The target is the periplasmic component, or surface adhesin, of an ABC-type metal ion transport system from Saccharophagus degradans.

Target sequence: MKRKYLLQAALLLSGLLCTPFSTAANAQEHGAHTHGEADVLIILESTSLFITLESPAVNLLGFEHAPHTNKQKQLAKEVVAKLQKAEHFFAITPACVLKNNSVDFPFELENTSTHHVSTNGNHTSKEHHHDVSLNVEWQCKRTKKLEIDIKIFEEFKGFNSITAQWIAFDRQNAAKLNKHNSVVILEPAQ

Its site is made mostly of beta strands, with exposed hydrophobic side chains among acidic and polar ones. The starting design is a 65-residue helical minibinder that lays its first two helices against them.

Starting design: MPDERRKRRFLRMMLKMARYIARRRGRGTRKALRRLLEILRDYAEFQGIDFEELEEAFEELLERL

Structure prediction before any mutation:
């Protein structure tokens, strides 16, 4: 049981996510647990809203390796370009002002000289299971309630679910999101 | 109990968020990073997670500002 920033149903839901039997456990060891799943962290500190989305590359690209063919390389460039437009993936009510965004993409891309795309994040770790990270910051007006609709399910069909965790108004909450339930509500305890 | 692997992923995501904030080098960057570190420590303490390596990475980030 958690006391600080912990919330009721979310921890129970994360335990229910692993319902496959022992056979599925072997598939999970080979990365099945990352296929179609992603994580979102949301922090509201005063009027600054920070969102980090982390996804296995397969959810966005359909493959888990560095792009090899020209078609794969072009797809990767298109995905990065989409991710650089954060307002397409997060509908925030009441509206906030976008301050910054960046994409951490695990593969090198030709002619990706944009200063907001990072490859390997200077850590130089070579991994065959690679994640894409999207980091976004908004400035919001002071409010009693902030709604965030995560639109990524409409843009990328490779996502089945997102585990969201958020810290706001001195509380921590979590929920499992999908295409039918994609809204996170940041509000004080009642 | 929640999966320890999932808890560690949450902590790594907080570190990634902190690195993002540090790269923008805007007004209030140091204050925002300190607050994220406090949140990270509180989470690790209540979850019973050994967080020392990630905390050291966070402190090194603050030193570069």
């Amino acid at each position: 049981m958690k006391r600080k920033y912990l919330l009721q149903a979310a921890l129970l839901l994360s335990g229910l996510l692993c319902t496959p039997f022992s056979t599925a456990a072997n598939a999970q060891e080979h990365g099945a647990h990352t296929h179609g799943e992603a994580d979102v962290l949301i922090i509201l500190e005063s009027t600054s809203l920070f969102i980090t989305l982390e996804s296995p590359a397969v959810n966005l690209l359909g493959f888990e390796h560095a792009p090899h063919t020209n078609k794969q390389k072009q797809l990767a460039k298109e995905v990065v370009a989409k991710l650089q437009k954060a307002e397409h993936f997060f509908a925030i009510t009441p509206a906030c002002v976008l301050k910054n965004n960046s994409v951490d993409f695990p593969f090198e891309l030709e002619n990706t000289s944009t200063h907001h795309v990072s490859t390997n994040g200077n850590h130089t770790s070579k991994e065959h299971h690679h994640d894409v990270s999207l980091n976004v910051e908004w400035q919001c007006k002071r409010t009693k309630k902030l709604e965030i609709d995560i639109k990524i399910f409409e843009e990328f069909k490779g996502f089945n679910s997102i585990t969201a965790q958020w810290i706001a108004f001195d509380r921590q909450n979590a929920a499992k999101l999908n295409k039918h339930n994609s809204v996170v509500i940041l509000e004080p305890a009642q | 109990m929640p999966d320890e692997r999932r808890k560690r992923r949450f902590l790594r995501m907080m570190l990634k968020m902190a690195r993002y904030i540090a790269r923008r080098r805007g007004r209030g960057t140091r204050k925002a990073l300190r607050r994220l570190l406090e949140i990270l420590r509180d989470y690790a303490e209540f979850q019973g997670i050994d967080f020392e390596e990630l905390e050291e990475a966070f402190e090194e980030l603050l030193e570069r500002l």

Each step mutates the best design so far, called the parent, and is compared with it. All structures and outcomes here are computed, and none has been checked by experiment.

## Step 1: A larger ring

What happens when the binder takes Arg9Ala, Phe10Trp and Arg35Glu together?

Result: The design is a poorer predicted binder, and the parent stays. Trp10 spreads beyond the phenylalanine's contacts with target Leu41 and Gln165, but positions 9 and 35 lose their salt bridges to target Asp39 and Glu45. Binder Arg6 picks up Asp39 as the pose shifts. Removing positive charge beside an acidic surface may outweigh the extra packing.

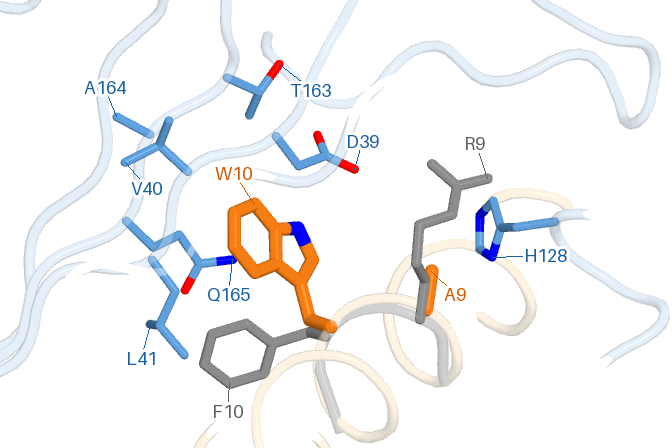
Phe10Trp and Arg9Ala near target Asp39, Leu41 and Gln165, with the old binder laid onto the new pose; old side chains are gray, new ones orange and target residues blue. Here and below, any dashes link polar atoms that lie close in one sampled model; some don't hold up in repeat predictions, and the text doesn't count them.

## Step 2: A charge in helix 1

How does Met13Lys fare?

Result: Predicted binding is about the same, so the parent stands. Met13 packs against target Asp39, Val40, Leu41, Thr52 and Glu54. Lysine keeps Leu41 and forms a salt bridge with Asp39, while binder Arg35 loses its bridge in the shifted pose. Gains and losses seem to cancel.

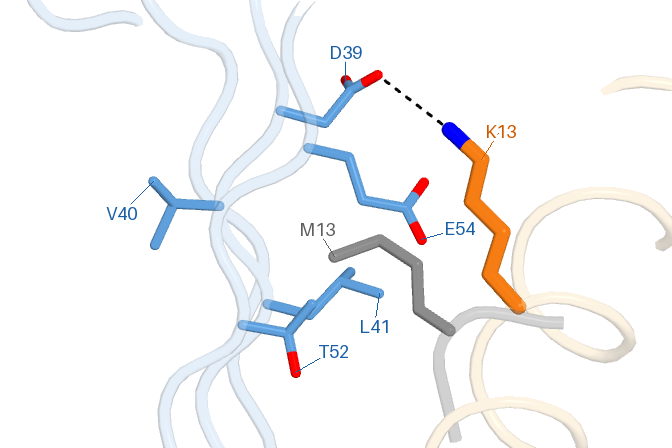
Met13Lys beside target Asp39, Val40, Leu41, Thr52 and Glu54.

## Step 3: Two methionines and a loop

What do Met14Ile, Met17Ile and Arg24Asn do?

Result: They make a poorer predicted binder and are dropped. In the parent, both methionines touch target Leu41, Met17 also reaches Ile43, Phe50 and Ile51, and Arg24 pairs with target Glu137. The mutant cannot be placed reliably, so its contacts offer no explanation.

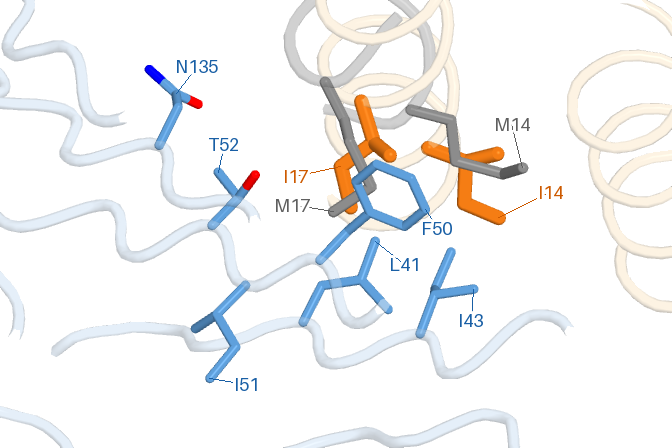
Met17Ile and Met14Ile near target Leu41, Ile43 and Phe50.

## Step 4: Three arginines

What comes of combining Arg9Leu, Arg24Lys and Arg35Ile?

Result: This is a far poorer predicted binder, and it is discarded. The arginines form salt bridges with target Asp39, Glu137 and Glu45, respectively. The new pose is too uncertain to read, but, as in step 1, losing the charges at 9 and 35 is a plausible cause.

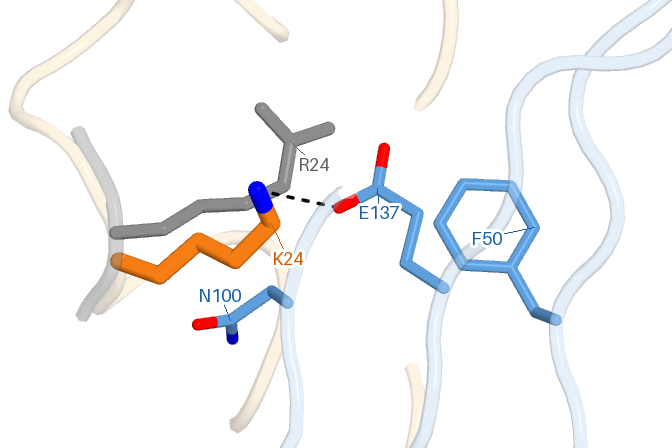
Arg24Lys near target Phe50, Asn100 and Glu137.

## Step 5: Two leucines and a charge reversal

Where do Met14Leu, Arg24Leu and Asp42Arg leave the design?

Result: It is roughly level in predicted binding, and the parent is kept. Leu14 still touches target Leu41, and Arg42 finds no steady partner. Leu24 keeps target Asn100 but gives up the Glu137 salt bridge, suggesting that this pairing is dispensable.

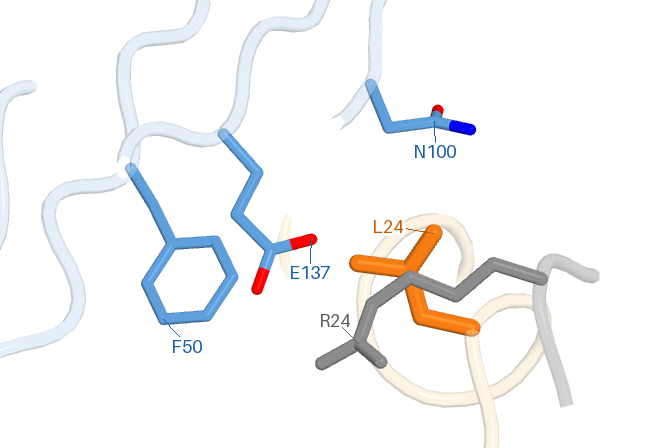
Arg24Leu near target Phe50, Asn100 and Glu137.

## Step 6: One mutation in each contact helix

What is the effect of Arg6Met with Ala32Lys?

Result: The pair gives a better predicted binder, which becomes the parent. Arg6 only grazes target Thr163, whereas Met6 packs against it. Lys32 reaches a surface that alanine misses, lying against target Phe50 and pairing with Glu137. Lysine's long, nonpolar stem and charged tip suit that spot, though either mutation could drive the gain.

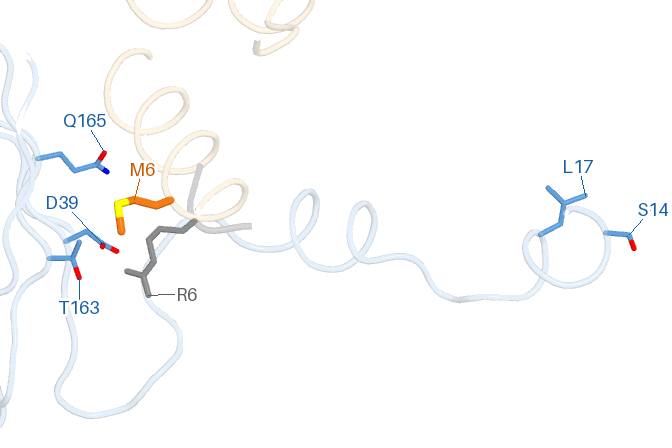
Arg6Met near target Asp39, Thr163 and Gln165.

## Step 7: A tyrosine in helix 2

How does the binder respond to Tyr43Arg?

Result: It becomes a better predicted binder, and Arg43 is carried forward. Both side chains pack against target Gln172, so the local contact explains little. The benefit may lie elsewhere: binder Arg12 gains salt bridges with target Asp39 and Glu54, and Arg9 now touches target Thr163.

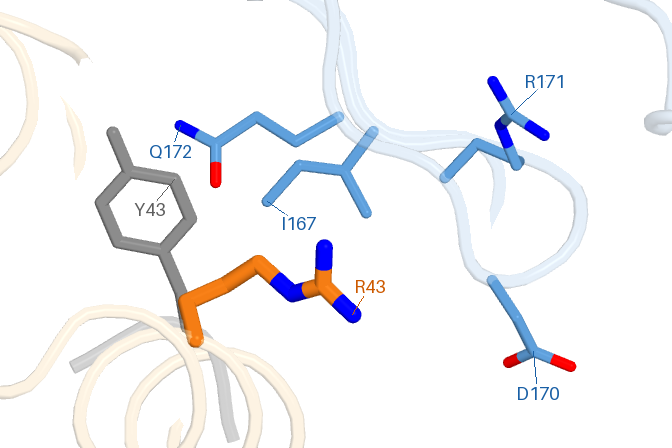
Tyr43Arg near target Ile167, Asp170 and Gln172, with the old binder laid onto the new pose.

## Step 8: Around the first loop

What follows from Arg24Asn and Lys31Arg?

Result: A better predicted binder emerges, and both mutations are kept. Position 24 loses its contacts with target Asn100 and Glu137, and position 31 has no steady partner before or after. Binder Tyr20 also loses a hydrogen bond to Asn100. The contacts do not account for this gain.

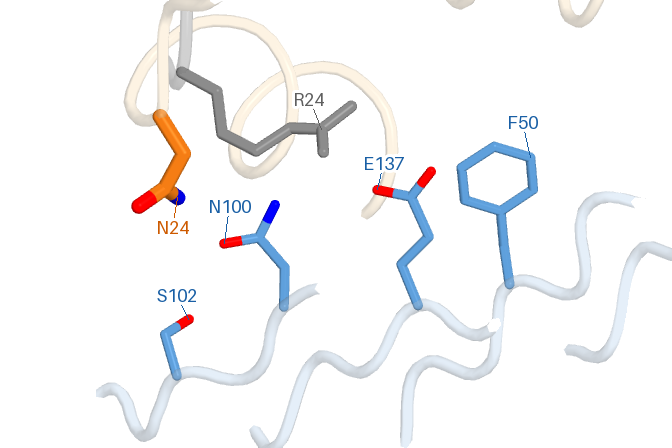
Arg24Asn near target Phe50, Asn100, Ser102 and Glu137.

## Step 9: A hydroxyl and two other changes

What if the parent takes Met14Ile, Tyr20Phe and Gly28Asp?

Result: Predicted binding hardly moves, so none is adopted. Tyr20 touches target Asn100, Ser102 and Asn135, and Phe20 adds Asn101, Val136 and Glu137. Meanwhile Ile14 keeps target Leu41 but loses Ile43, and Asp28 makes no steady contact. A gain at 20 could be masked by losses elsewhere.

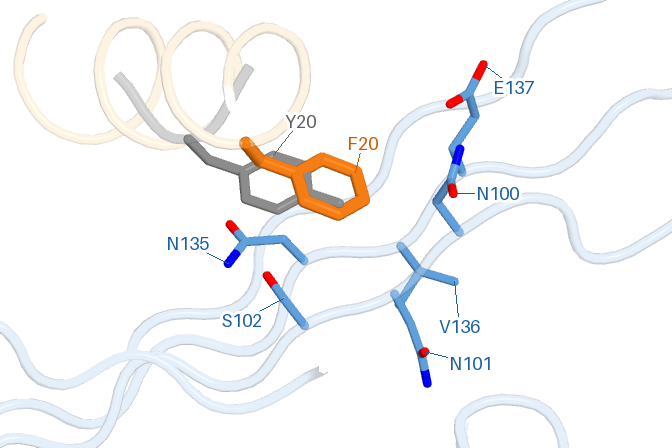
Tyr20Phe against target Asn100 to Ser102 and Asn135 to Glu137.

## Step 10: Three rings

How do Tyr20Phe, Arg43Tyr and Gln47His work together?

Result: The combination is a better predicted binder and replaces the parent. Phe20 makes the same broad contact as in step 9. The restored Tyr43 trades arginine's hydrogen bond with the target Asp170 backbone for one with Gln165, and packs against Gln172. His47 hydrogen-bonds to target Gln172, where glutamine had no steady contact. Polar rings may suit these amides, but the pose shifts and no single mutation can take the credit.

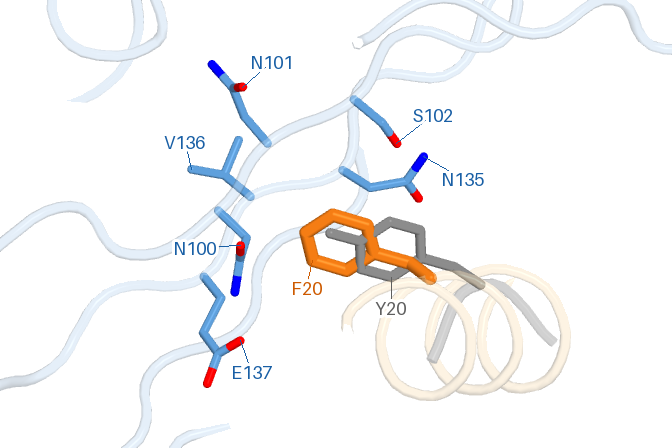
Tyr20Phe with target Asn100 to Ser102 and Asn135 to Glu137.

## Step 11: Side-chain branching

What do Met14Ile and Ile49Leu bring?

Result: The outcome is a poorer predicted binder, so both are left behind. Ile14 again keeps target Leu41 and loses Ile43, while position 49 has no steady contact either way. As the pose shifts, binder Met6 loses its backbone hydrogen bond to target Gln165. Isoleucine's shorter reach may contribute, although step 9 tolerates it.

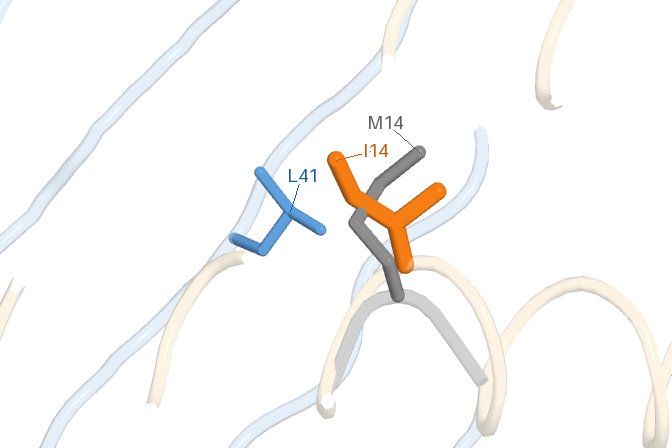
Met14Ile beside target Leu41, with the old binder laid onto the new pose.

## Step 12: A charge in helix 3

What does Glu56Arg change?

Result: Predicted binding is essentially unchanged, and the parent remains. Neither side chain makes steady contact with the target, which probably explains why reversing this charge matters so little.

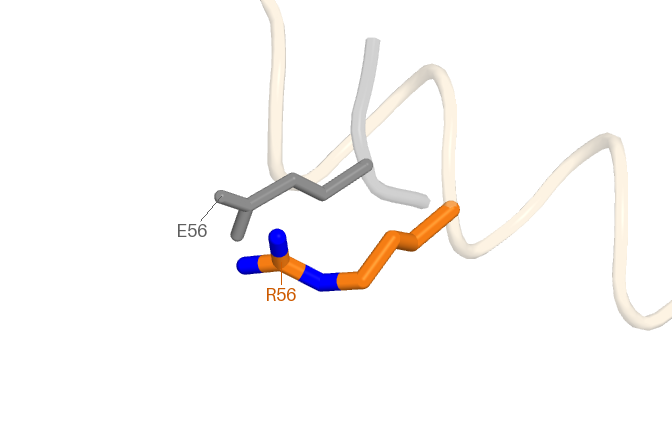
Glu56Arg, with no target residue close enough to be drawn.

## Step 13: A threonine in helix 1

How does Met17Thr do on its own?

Result: It yields a poorer predicted binder and is not kept. Met17 spans target Leu41, Ile43, Phe50 and Ile51. The shorter threonine retains only Phe50 and adds a hydrogen bond to target Thr52, and the pose shifts. In this parent, the bond apparently does not repay the lost hydrophobic packing.

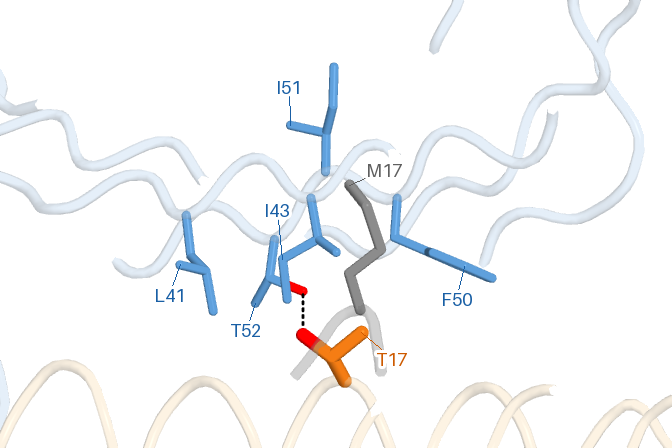
Met17Thr among target Leu41, Ile43, Phe50, Ile51 and Thr52.

## Step 14: Three beta-branched residues

What happens with Met14Ile, Met17Thr and Leu54Ile?

Result: Here too the design is a poorer predicted binder, and the parent holds. Thr17 makes the same trade as before, Ile14 loses target Ile43, and binder position 54 stays off the interface. Binder Arg12 also loses its salt bridge with target Glu54. Thinner packing over the hydrophobic patch may contribute.

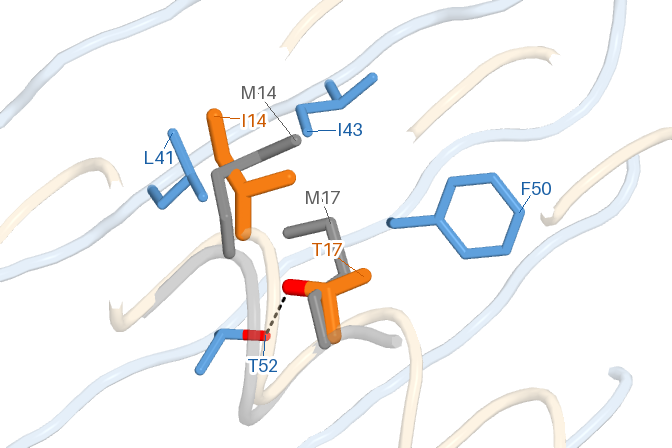
Met17Thr and Met14Ile near target Leu41, Ile43, Phe50 and Thr52, with the old binder laid onto the new pose.

## Step 15: Three smaller side chains

What do Arg9Lys, Met17Thr and Leu40Ala do together?

Result: They produce a better predicted binder, and all are kept. Lys9 preserves arginine's salt bridges to target Asp39 and Glu54, though not its hydrogen bond to the target Ala32 backbone. Thr17 again touches Phe50 and bonds to Thr52, and position 40 has no steady target contact before or after. In the shifted pose, binder Pro2 meets target Ala174, and Phe10 exchanges target Ile167 for Asp39 and Thr163. Since Met17Thr alone is unfavorable, the gain presumably depends on one or both companions, perhaps through a different seating of the helices.

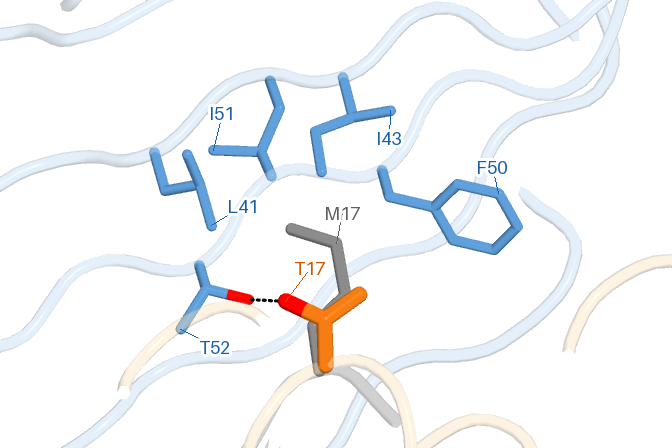
Met17Thr beside target Leu41, Ile43, Phe50, Ile51 and Thr52.

## The resulting design

Step 15 gives the best design overall, a far better predicted binder than the start, with a confidently modelled interface. It carries Arg6Met, Arg9Lys, Met17Thr, Tyr20Phe, Arg24Asn, Lys31Arg, Ala32Lys, Leu40Ala and Gln47His.

Final design: MPDERMKRKFLRMMLKTARFIARNRGRGTRRKLRRLLEIARDYAEFHGIDFEELEEAFEELLERL

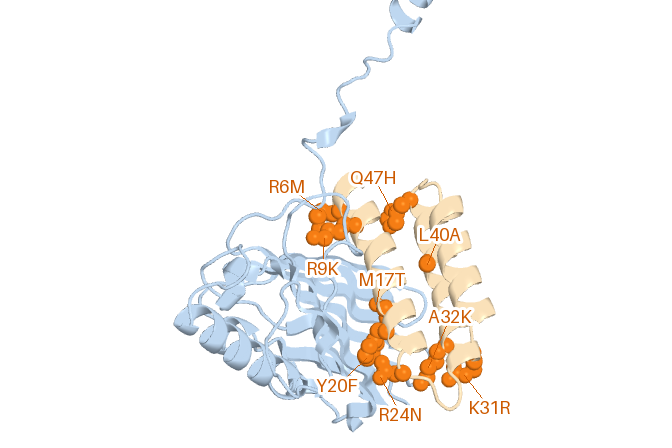
The final complex, with the target pale blue, the binder pale orange and side chains that differ from the start as orange spheres.

## What this target wants

The predictions favor a hydrophobic center on helix 1. Binder Phe10, Met13 and Met14 cover target Leu41, Ile21 rests on Phe50, and Phe20 lies across the strands bearing Asn100 and Asn135. Position 17 also meets Phe50, with methionine preferred unless threonine comes with Lys9 and Ala40.

Around that center, they favor long, positive side chains facing the target's acids. Binder Lys9 pairs with Asp39 and Glu54, Lys16 with Glu54, Arg23 with Asp104, Arg31 and Arg35 with Glu45, and Lys32 with Glu137. Toward target Gln165 and Gln172, the favored design presents the polar rings of Tyr43 and His47. Several of these residues arrive in groups or are never varied, so their individual worth is uncertain.

The predictions argue against removing the positive charges at binder positions 9 and 35 together, and against shortening Met17 in isolation. Isoleucine at 14 never appears in an improved design, while the salt bridge from position 24 looks expendable.